Biochemist: Here are the two sequences. The target is a low molecular weight protein arginine phosphatase from Sporosarcina: MNICFICTGNTCRSPLAEGILKSKQLEGVSVRSAGLYATDGVLISNHSRYLLEKHGMPVTPTSRRFKDRDLAWADLILTMTVAHRDMLRIAVPNESNKILTLKEYVGAAEYDVQDPYGGNPEVYQQTFEELSDQIDVLARKLMGEQK

The starting binder is a nanobody: QVQLQESGGGLVQAGGSLRLSCAASGNTRSIFLIGWYRQAPGKERELVASILFTDITNYADSVKGRFTISRDNAKNTVYLQMNSLKPEDTAVYYCAARIVRIGSDGSITPDNATYWGQGTQVTVSS

Predicted structure:
């Protein structure tokens, strides 16, 4: 199961999601992240890096733009927001079934993960906690689908 | 407001090649997707190829391996290179653009509107 998390810049939200899911070491699950408006090789937010390091989670230190190779690689594309999902579904309508928001996929009432960009450490902590909760649900769902 | 101008259509023999151009003007920074569509007489308009501003491409099965979509950001122009043309490729080819709206909070949302060019005729003779 190949999973790609998507946000705008791949510096704040999706690197957290990637590190959190990788830290669970699920058998048969490979994880990436990328951004729709990302520049390759930009350092991720110091806040996001700090939170992953604090919890002993893997860090992918630089951002990547979402490319054709990532679309082909992914079995499941989990976006941080509905806008990300809709832009991708419009662009590649035949792939729409594998493109969902993270929160939609796990059955949350609200589908968007708030962007912490420009926020203080407390805003990033709240984002980290939300992603941790949603990815705990994701991990259980993935374990049920690997049978 | 986005305006699209197609060019490069014409008559070509089967097995030949054409290159279509779609020049965008106006608020081009809001464009997130440009697509080529075609409509043959008596048929519905169908997607041929599209390119996301991140250079992710999508192709109809009928044109995969023969057509290539590409972009020159400096010229605000998207190209459709059509190789190994067949009579069934005969159609009016339309360029279309989809845009984003930016909210007061900086959020980005795809607009429902589609901006169309006027179309260019491609005719492939046997």
């Amino acid at each position: 199961m190949n999973i790609c998390f998507i946000c705008t810049g791949n510096t704040c939200r999706s690197p957290l999601a990637e590190g959190i899911l990788k830290s669970k070491q699920l058998e048969g699950v490979s994880v990436r992240s990328a951004g729709l408006y990302a520049t390759d090789g930009v350092l991720i937010s110091n806040h996001s890096r700090y939170l992953l390091e604090k919890h002993g989670m893997p860090v992918t230190p630089t951002s990547r733009r979402f490319k054709d190779r990532d679309l082909a690689w992914a079995d499941l594309i989990l976006t941080m927001t509905v806008a990300h999902r809709d832009m991708l579904r419009i662009a590649v309508p035949n792939e729409s079934n594998k493109i969902l928001t993270l929160k939609e996929y796990v059955g949350a009432a609200e589908y968007d993960v708030q962007d912490p960009y420009g926020g203080n450490p407390e805003v990033y902590q709240q984002t980290f906690e939300e992603l941790s909760d949603q990815i705990d649900v994701l991990a259980r769902k993935l374990m049920g689908e690997q049978k | 407001q986005v305006q699209l101008q197609e060019s490069g259509g014409g008559l070509v023999q089967a097995g030949g090649s054409l290159r279509l151009s779609c020049a965008a003007s106006g608020n081009t920074r809001s464009i997130f997707l440009i697509g080529w569509y075609r409509q043959a007489p008596g048929k519905e308009r169908e997607l041929v190829a599209s390119i996301l501003f991140t250079d992710i491409t999508n192709y109809a099965d009928s044109v995969k391996g023969r057509f290539t979509i590409s972009r020159d950001n400096a010229k605000n122009t998207v190209y459709l290179q059509m190789n190994s043309l067949k009579p069934e490729d005969t159609a009016v080819y339309y360029c279309a653009a989809r845009i984003v709206r930016i909210g007061s909070d900086g959020s980005i949302t795809p607009d429902n509107a589609t901006y169309w060019g006027q179309g260019t005729q491609v005719t492939v003779s046997s």

Where do they meet?

Structural biologist: Every structure here, and every effect of a sequence change, is computed rather than measured. Numbering runs sequentially along each chain, without an antibody scheme.

The site combines a largely nonpolar helical stretch of the target, including A83, M87, I90 and A91, with loops carrying L36, Y37, R65, F66 and K67. The nanobody's CDR1 lies against M87, I90 and A91. Its CDR2 spans the helix and those loops, while CDR3 meets the helix and Y37. We compare each variant with the template, meaning the best design so far.

Biochemist: Start with N58E in the nanobody's CDR2. Is that variant predicted to be a stronger or weaker binder than the starting design?

Structural biologist: Much weaker. N58 rests against the target's V92, but with glutamate there the nanobody cannot be placed reliably. A negative charge may be costly beside that nonpolar residue, though without a trustworthy structure this is only a guess.

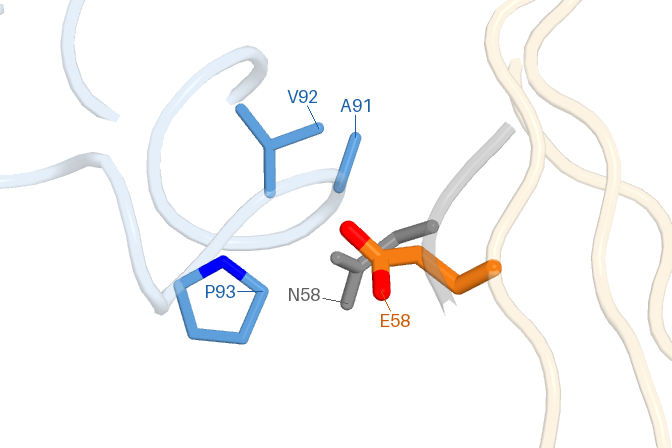
N58E near the target's A91, V92 and P93, with the old side chain in gray, the new one in orange and target residues in blue. Dashes in these pictures mark polar contacts in a single prediction; the text goes by what most predictions agree on, which may be fewer bonds.

Biochemist: What is the expected affinity change for F32L, in CDR1?

Structural biologist: A decrease. The F32 ring lies against the target's M87 and I90, and the leucine variant has no dependable binding orientation. Leucine is also hydrophobic, so the broad, flat shape of the ring may be what matters.

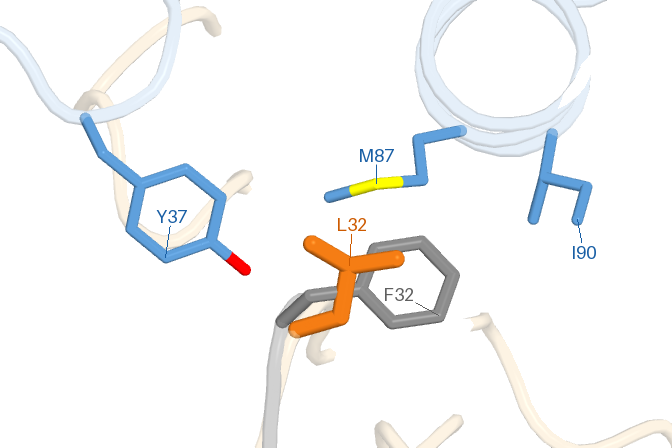
F32L, laid onto the earlier design's pose, with the target's Y37, M87 and I90.

Biochemist: Does L52F, in CDR2, represent a predicted improvement in binding?

Structural biologist: Yes, a large one. Leucine touches only the target's A91, whereas phenylalanine also reaches L36 and L88. The ring seems to fill a hydrophobic space between loop and helix, where burying more nonpolar surface should pay. The gain comes even though the nanobody's S50 loses its hydrogen bond to the target's A91 backbone and N58 leaves V92. This variant becomes the template.

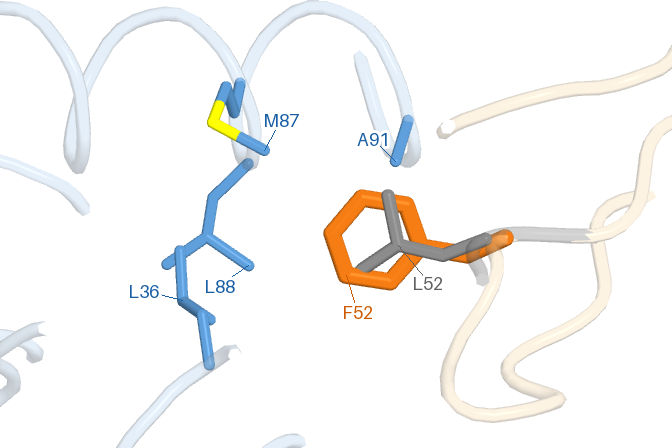
L52F among the target's L36, M87, L88 and A91.

Biochemist: Does F53L, next door, improve the modelled fit at the interface?

Structural biologist: Yes, predicted binding improves greatly. F53 contacts the target's L36, Y37 and M87. Leucine keeps Y37, and the nanobody's T54 regains a contact with L36 that it had in the starting design. The smaller footprint does not itself explain the gain, but adjacent rings at 52 and 53 may crowd each other, and leucine could let the loop settle. The template now carries L52F+F53L.

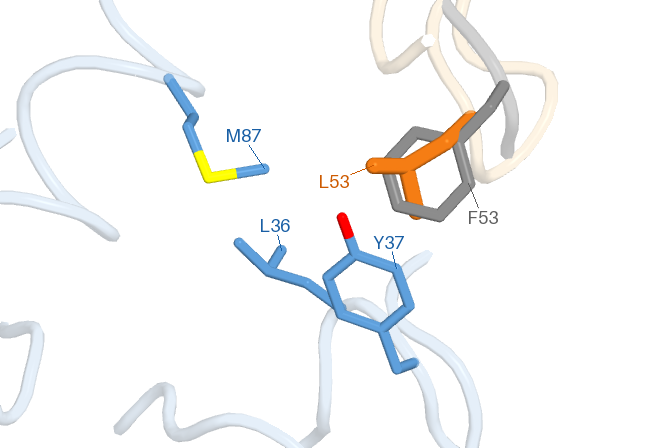
F53L beside the target's L36, Y37 and M87.

Biochemist: Is F52G predicted to bind more strongly or more weakly than that template?

Structural biologist: Far more weakly. In this template, F52 nestles among the target's L36, M87, L88 and A91, and glycine makes no lasting contact. The nanobody's T54 picks up the target's F66 and I56 picks up V92, but that apparently cannot make up for an empty hydrophobic space.

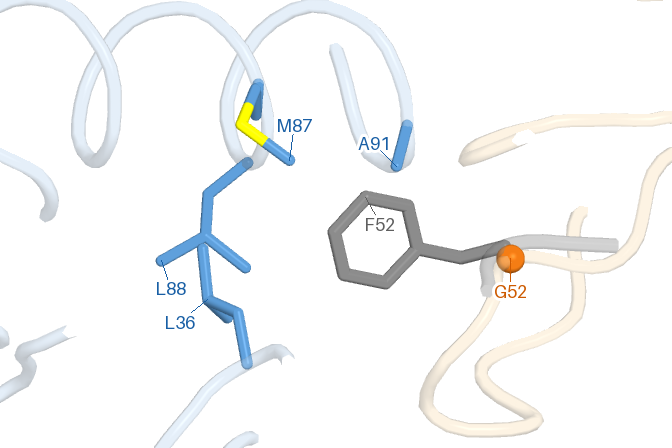
F52G with the target's L36, M87, L88 and A91.

Biochemist: And the expected affinity change for F52I?

Structural biologist: A large decrease. Isoleucine touches only the target's A91, just as the original leucine does. New contacts from the nanobody's N58 to P93 and from I108 to T8 do not rescue it. Taken together, the residues tried here suggest that this position needs the ring's reach as well as its hydrophobicity. F52 stays.

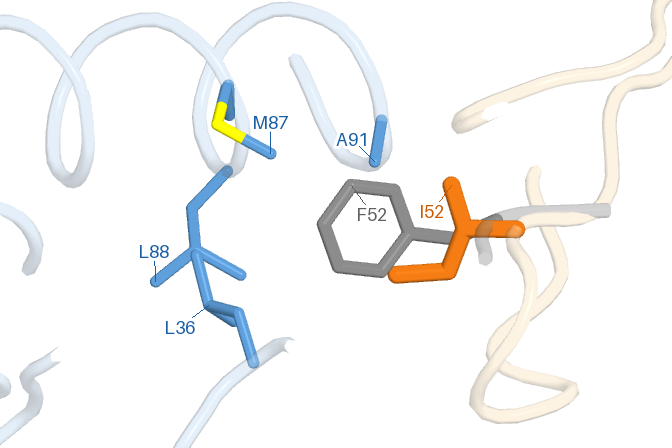
F52I with the target's L36, M87, L88 and A91.

Biochemist: Moving to CDR3, is P110V an improvement in predicted binding?

Structural biologist: Yes, a clear one. Proline sits against the target's A83 and M87, while valine sits against D86. Those contacts do not readily explain the gain, since a nonpolar side chain has no special attraction to aspartate. Releasing proline's constraint on the backbone may help the loop. The template becomes L52F+F53L+P110V.

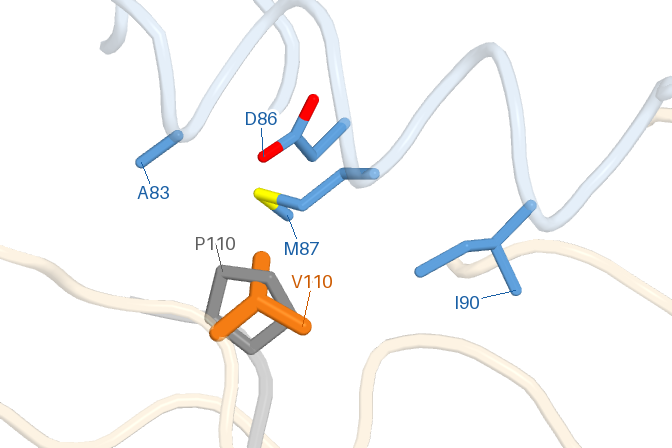
P110V beside the target's A83, D86, M87 and I90.

Biochemist: Does S50R, in CDR2, give better modelled complementarity?

Structural biologist: No, predicted binding worsens. Serine only grazes the target's A91. Arginine forms a hydrogen bond to the backbone of I90, but the nanobody's R98 loses its contact with that same residue. The long side chain may disturb the surrounding fit by more than its hydrogen bond is worth.

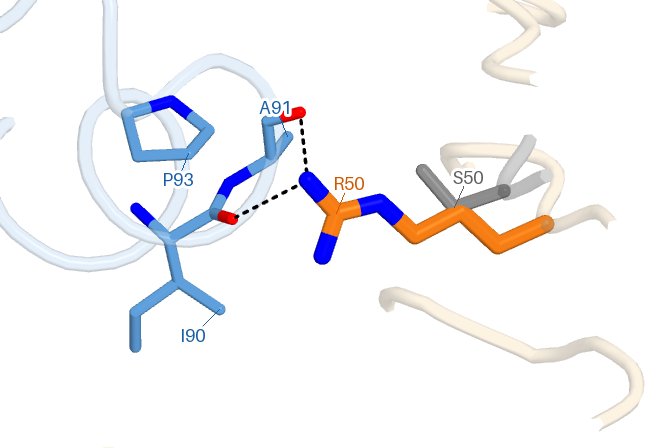
S50R near the target's I90, A91 and P93.

Biochemist: Back in CDR1, should F32Y be a stronger or weaker binder?

Structural biologist: Neither; it is predicted to be about on par with the template. Tyrosine keeps the contact with the target's M87 but not with I90, while the nanobody's V110 gains A83. Set beside the leucine result, this suggests that an aromatic ring is the useful feature and that a hydroxyl is tolerated. The template keeps F32.

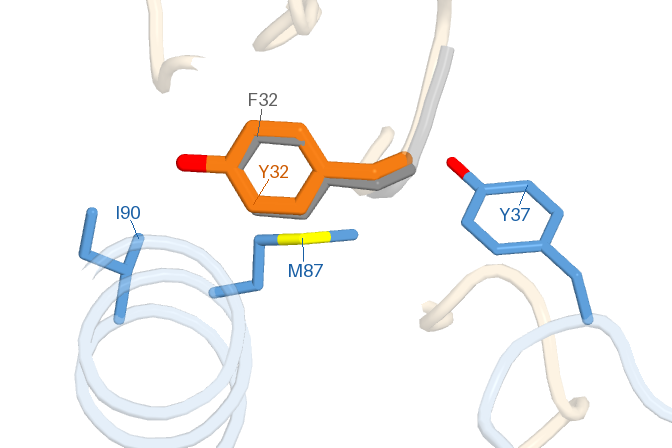
F32Y with the target's Y37, M87 and I90.

Biochemist: What affinity change do you expect for V110E?

Structural biologist: A steep decrease. Glutamate still lies against the target's D86, as valine does, but now brings a negative charge close to another. Repulsion is the likely cause, and the new contacts from the nanobody's I108 to the target's T8 and Y37 do not offset it.

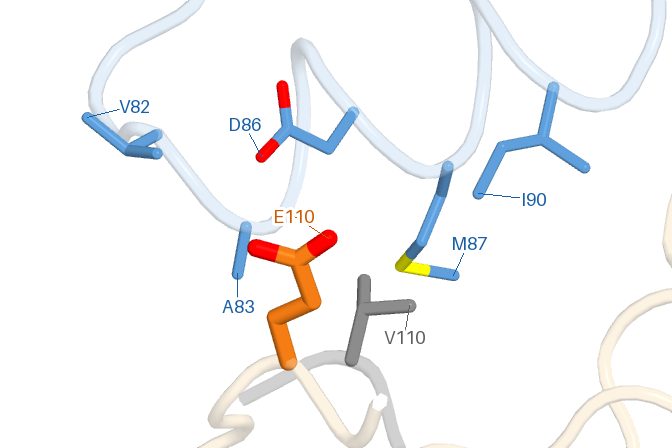
V110E near the target's V82, A83, D86, M87 and I90.

Biochemist: Does S50F count as a predicted improvement?

Structural biologist: No, a regression. Phenylalanine makes a fuller contact with the target's A91 than serine does, but the nanobody's L33 and R98 both lose touch with I90. Arginine and phenylalanine differ greatly in chemistry, yet each costs the R98 contact, so bulk is probably the shared problem.

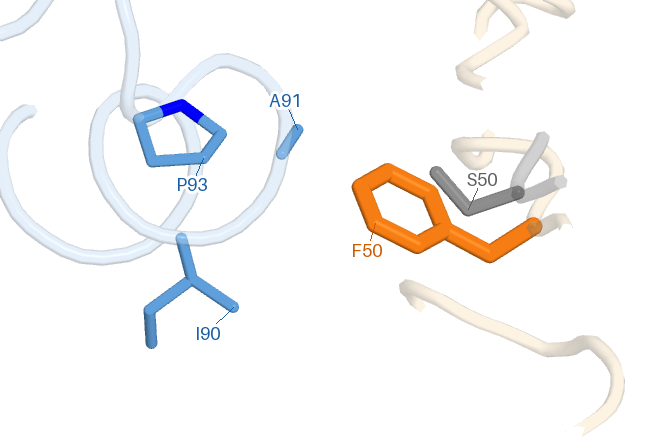
S50F near the target's I90, A91 and P93.

Biochemist: Does I108Q, in CDR3, improve the computed fit?

Structural biologist: No, predicted binding is essentially unchanged. Isoleucine rests on the target's A83, while glutamine merely brushes T8, Y37, A83, H84 and M87. Since a polar side chain does about as well, this position probably contributes little through hydrophobic burial. I108 stays.

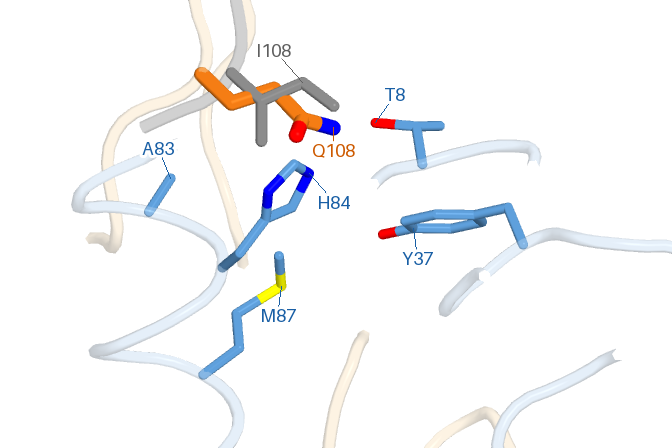
I108Q among the target's T8, Y37, A83, H84 and M87.

Biochemist: Is T54R, in CDR2, modelled as stronger or weaker than the template?

Structural biologist: Weaker. Threonine fits against the target's L36, R65 and F66, and forms a hydrogen bond to the F66 backbone. Arginine retains only R65, placing positive charge beside positive charge. The lost fit and the repulsion could both contribute, and a new contact between the nanobody's I108 and the target's Y37 does not compensate.

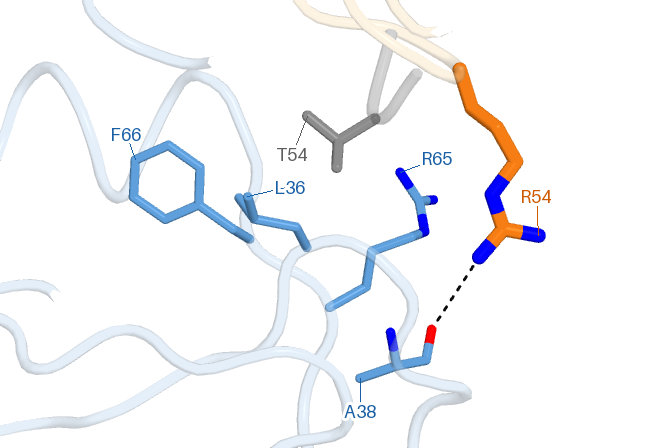
T54R beside the target's L36, A38, R65 and F66.

Biochemist: What is the expected affinity change for N58Y?

Structural biologist: None to speak of. In this template, asparagine just skims the target's A91 and P93, while tyrosine lies against P93 and N94. Elsewhere, the nanobody's V110 gains A83 and L53 loses a contact it has by now made with L36. This edge of the site seems to accept a neutral ring without rewarding it, in contrast to glutamate in the starting design. N58 stays.

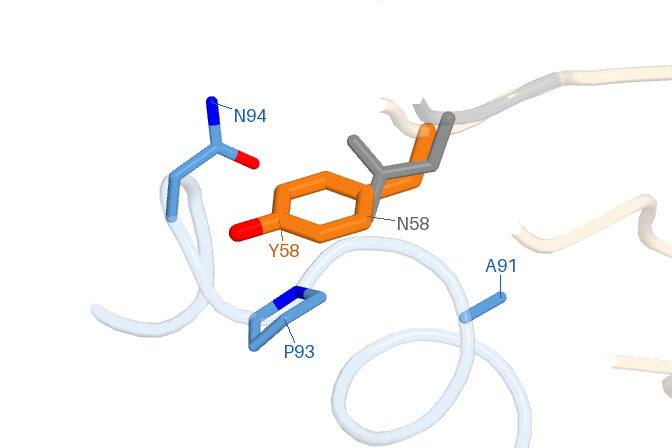
N58Y near the target's A91, P93 and N94.

Biochemist: Does F32R improve predicted binding to the target?

Structural biologist: No, it is a major regression. Arginine abandons the target's M87 and I90 for Y37, and the contacts of CDR2 shift too. The nanobody's F52 loses L88, and both L53 and T54 lose L36. Its D55 gains contacts with R65 and K67 and a backbone-to-backbone hydrogen bond with D68, but to no net benefit. I infer that a ring at 32 suits the nonpolar helix face and helps hold the rest of the interface in register.

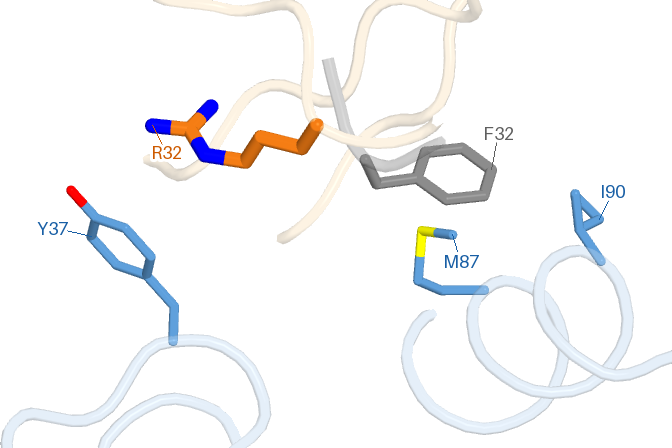
F32R with the target's Y37, M87 and I90.

Biochemist: Does D55F, in CDR2, improve complementarity in the model?

Structural biologist: No, predicted binding worsens. Aspartate has no persistent contact with the target, whereas phenylalanine lies along R65, F66 and K67. However, the nanobody's T54 loses L36, R65 and its hydrogen bond to the F66 backbone. The ring appears to displace a well-fitted neighbor, and removing a negative charge near that basic loop may also hurt.

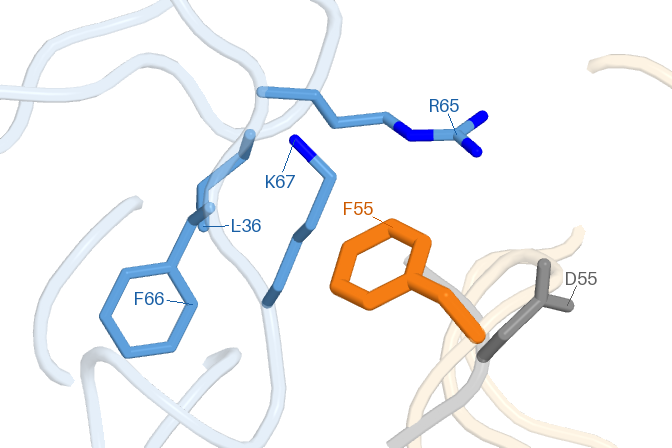
D55F beside the target's L36, R65, F66 and K67.

Biochemist: Is L33F, in CDR1, predicted to be a stronger or weaker binder?

Structural biologist: Neither, about level with the template. Both side chains contact the target's I90 and A91, and the nanobody's V110 gains A83. The larger ring reaches no new partner, so leucine seems to cover this patch adequately and is retained.

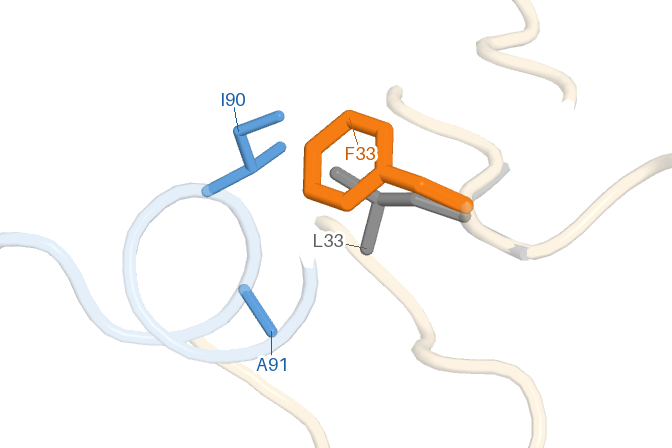
L33F against the target's I90 and A91.

Biochemist: Which design comes out best overall?

Structural biologist: The one carrying L52F+F53L+P110V. It is predicted to bind far better than the starting nanobody, and its interface is modelled with confidence. Its sequence is: QVQLQESGGGLVQAGGSLRLSCAASGNTRSIFLIGWYRQAPGKERELVASIFLTDITNYADSVKGRFTISRDNAKNTVYLQMNSLKPEDTAVYYCAARIVRIGSDGSITVDNATYWGQGTQVTVSS

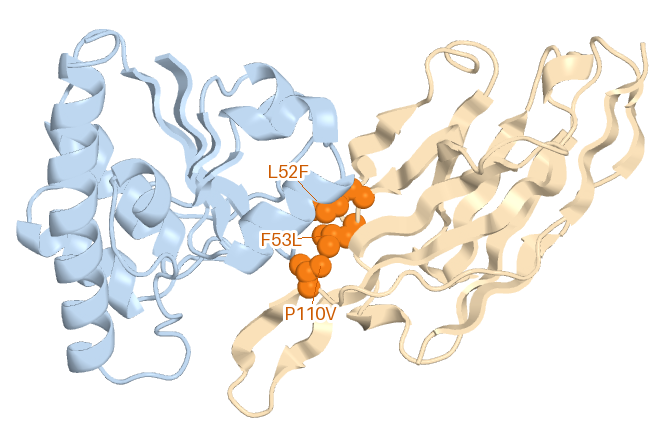
The whole final complex, with the target in pale blue, the nanobody in pale orange and the side chains that differ from the start as orange spheres.

Biochemist: So what does this target want from a binder?

Structural biologist: The predictions favor nonpolar coverage of its helix face and the neighboring L36. On the nanobody, that means phenylalanine at 52, reaching the target's L36, M87, L88 and A91, and an aromatic ring at 32 over M87. Leucine or phenylalanine serves at 33, against I90 and A91. Alongside F52, leucine is preferred to a second ring at 53, and threonine at 54 supplies a close fit and a hydrogen bond to the target's F66 backbone. At 110, valine is the best of the residues tried. The nanobody's I56, R98 and V100 also make contact but are untested, while 108 tolerates glutamine and 58 tolerates tyrosine.

The predictions disfavor smaller side chains at 52, leucine or arginine at 32, and glutamate at 58. They also argue against like charges, whether an acid at 110 facing the target's D86 or a base at 54 facing R65. Finally, they discourage bulk at 50 and a ring at 55, where new contacts come at the expense of those that neighboring residues already make.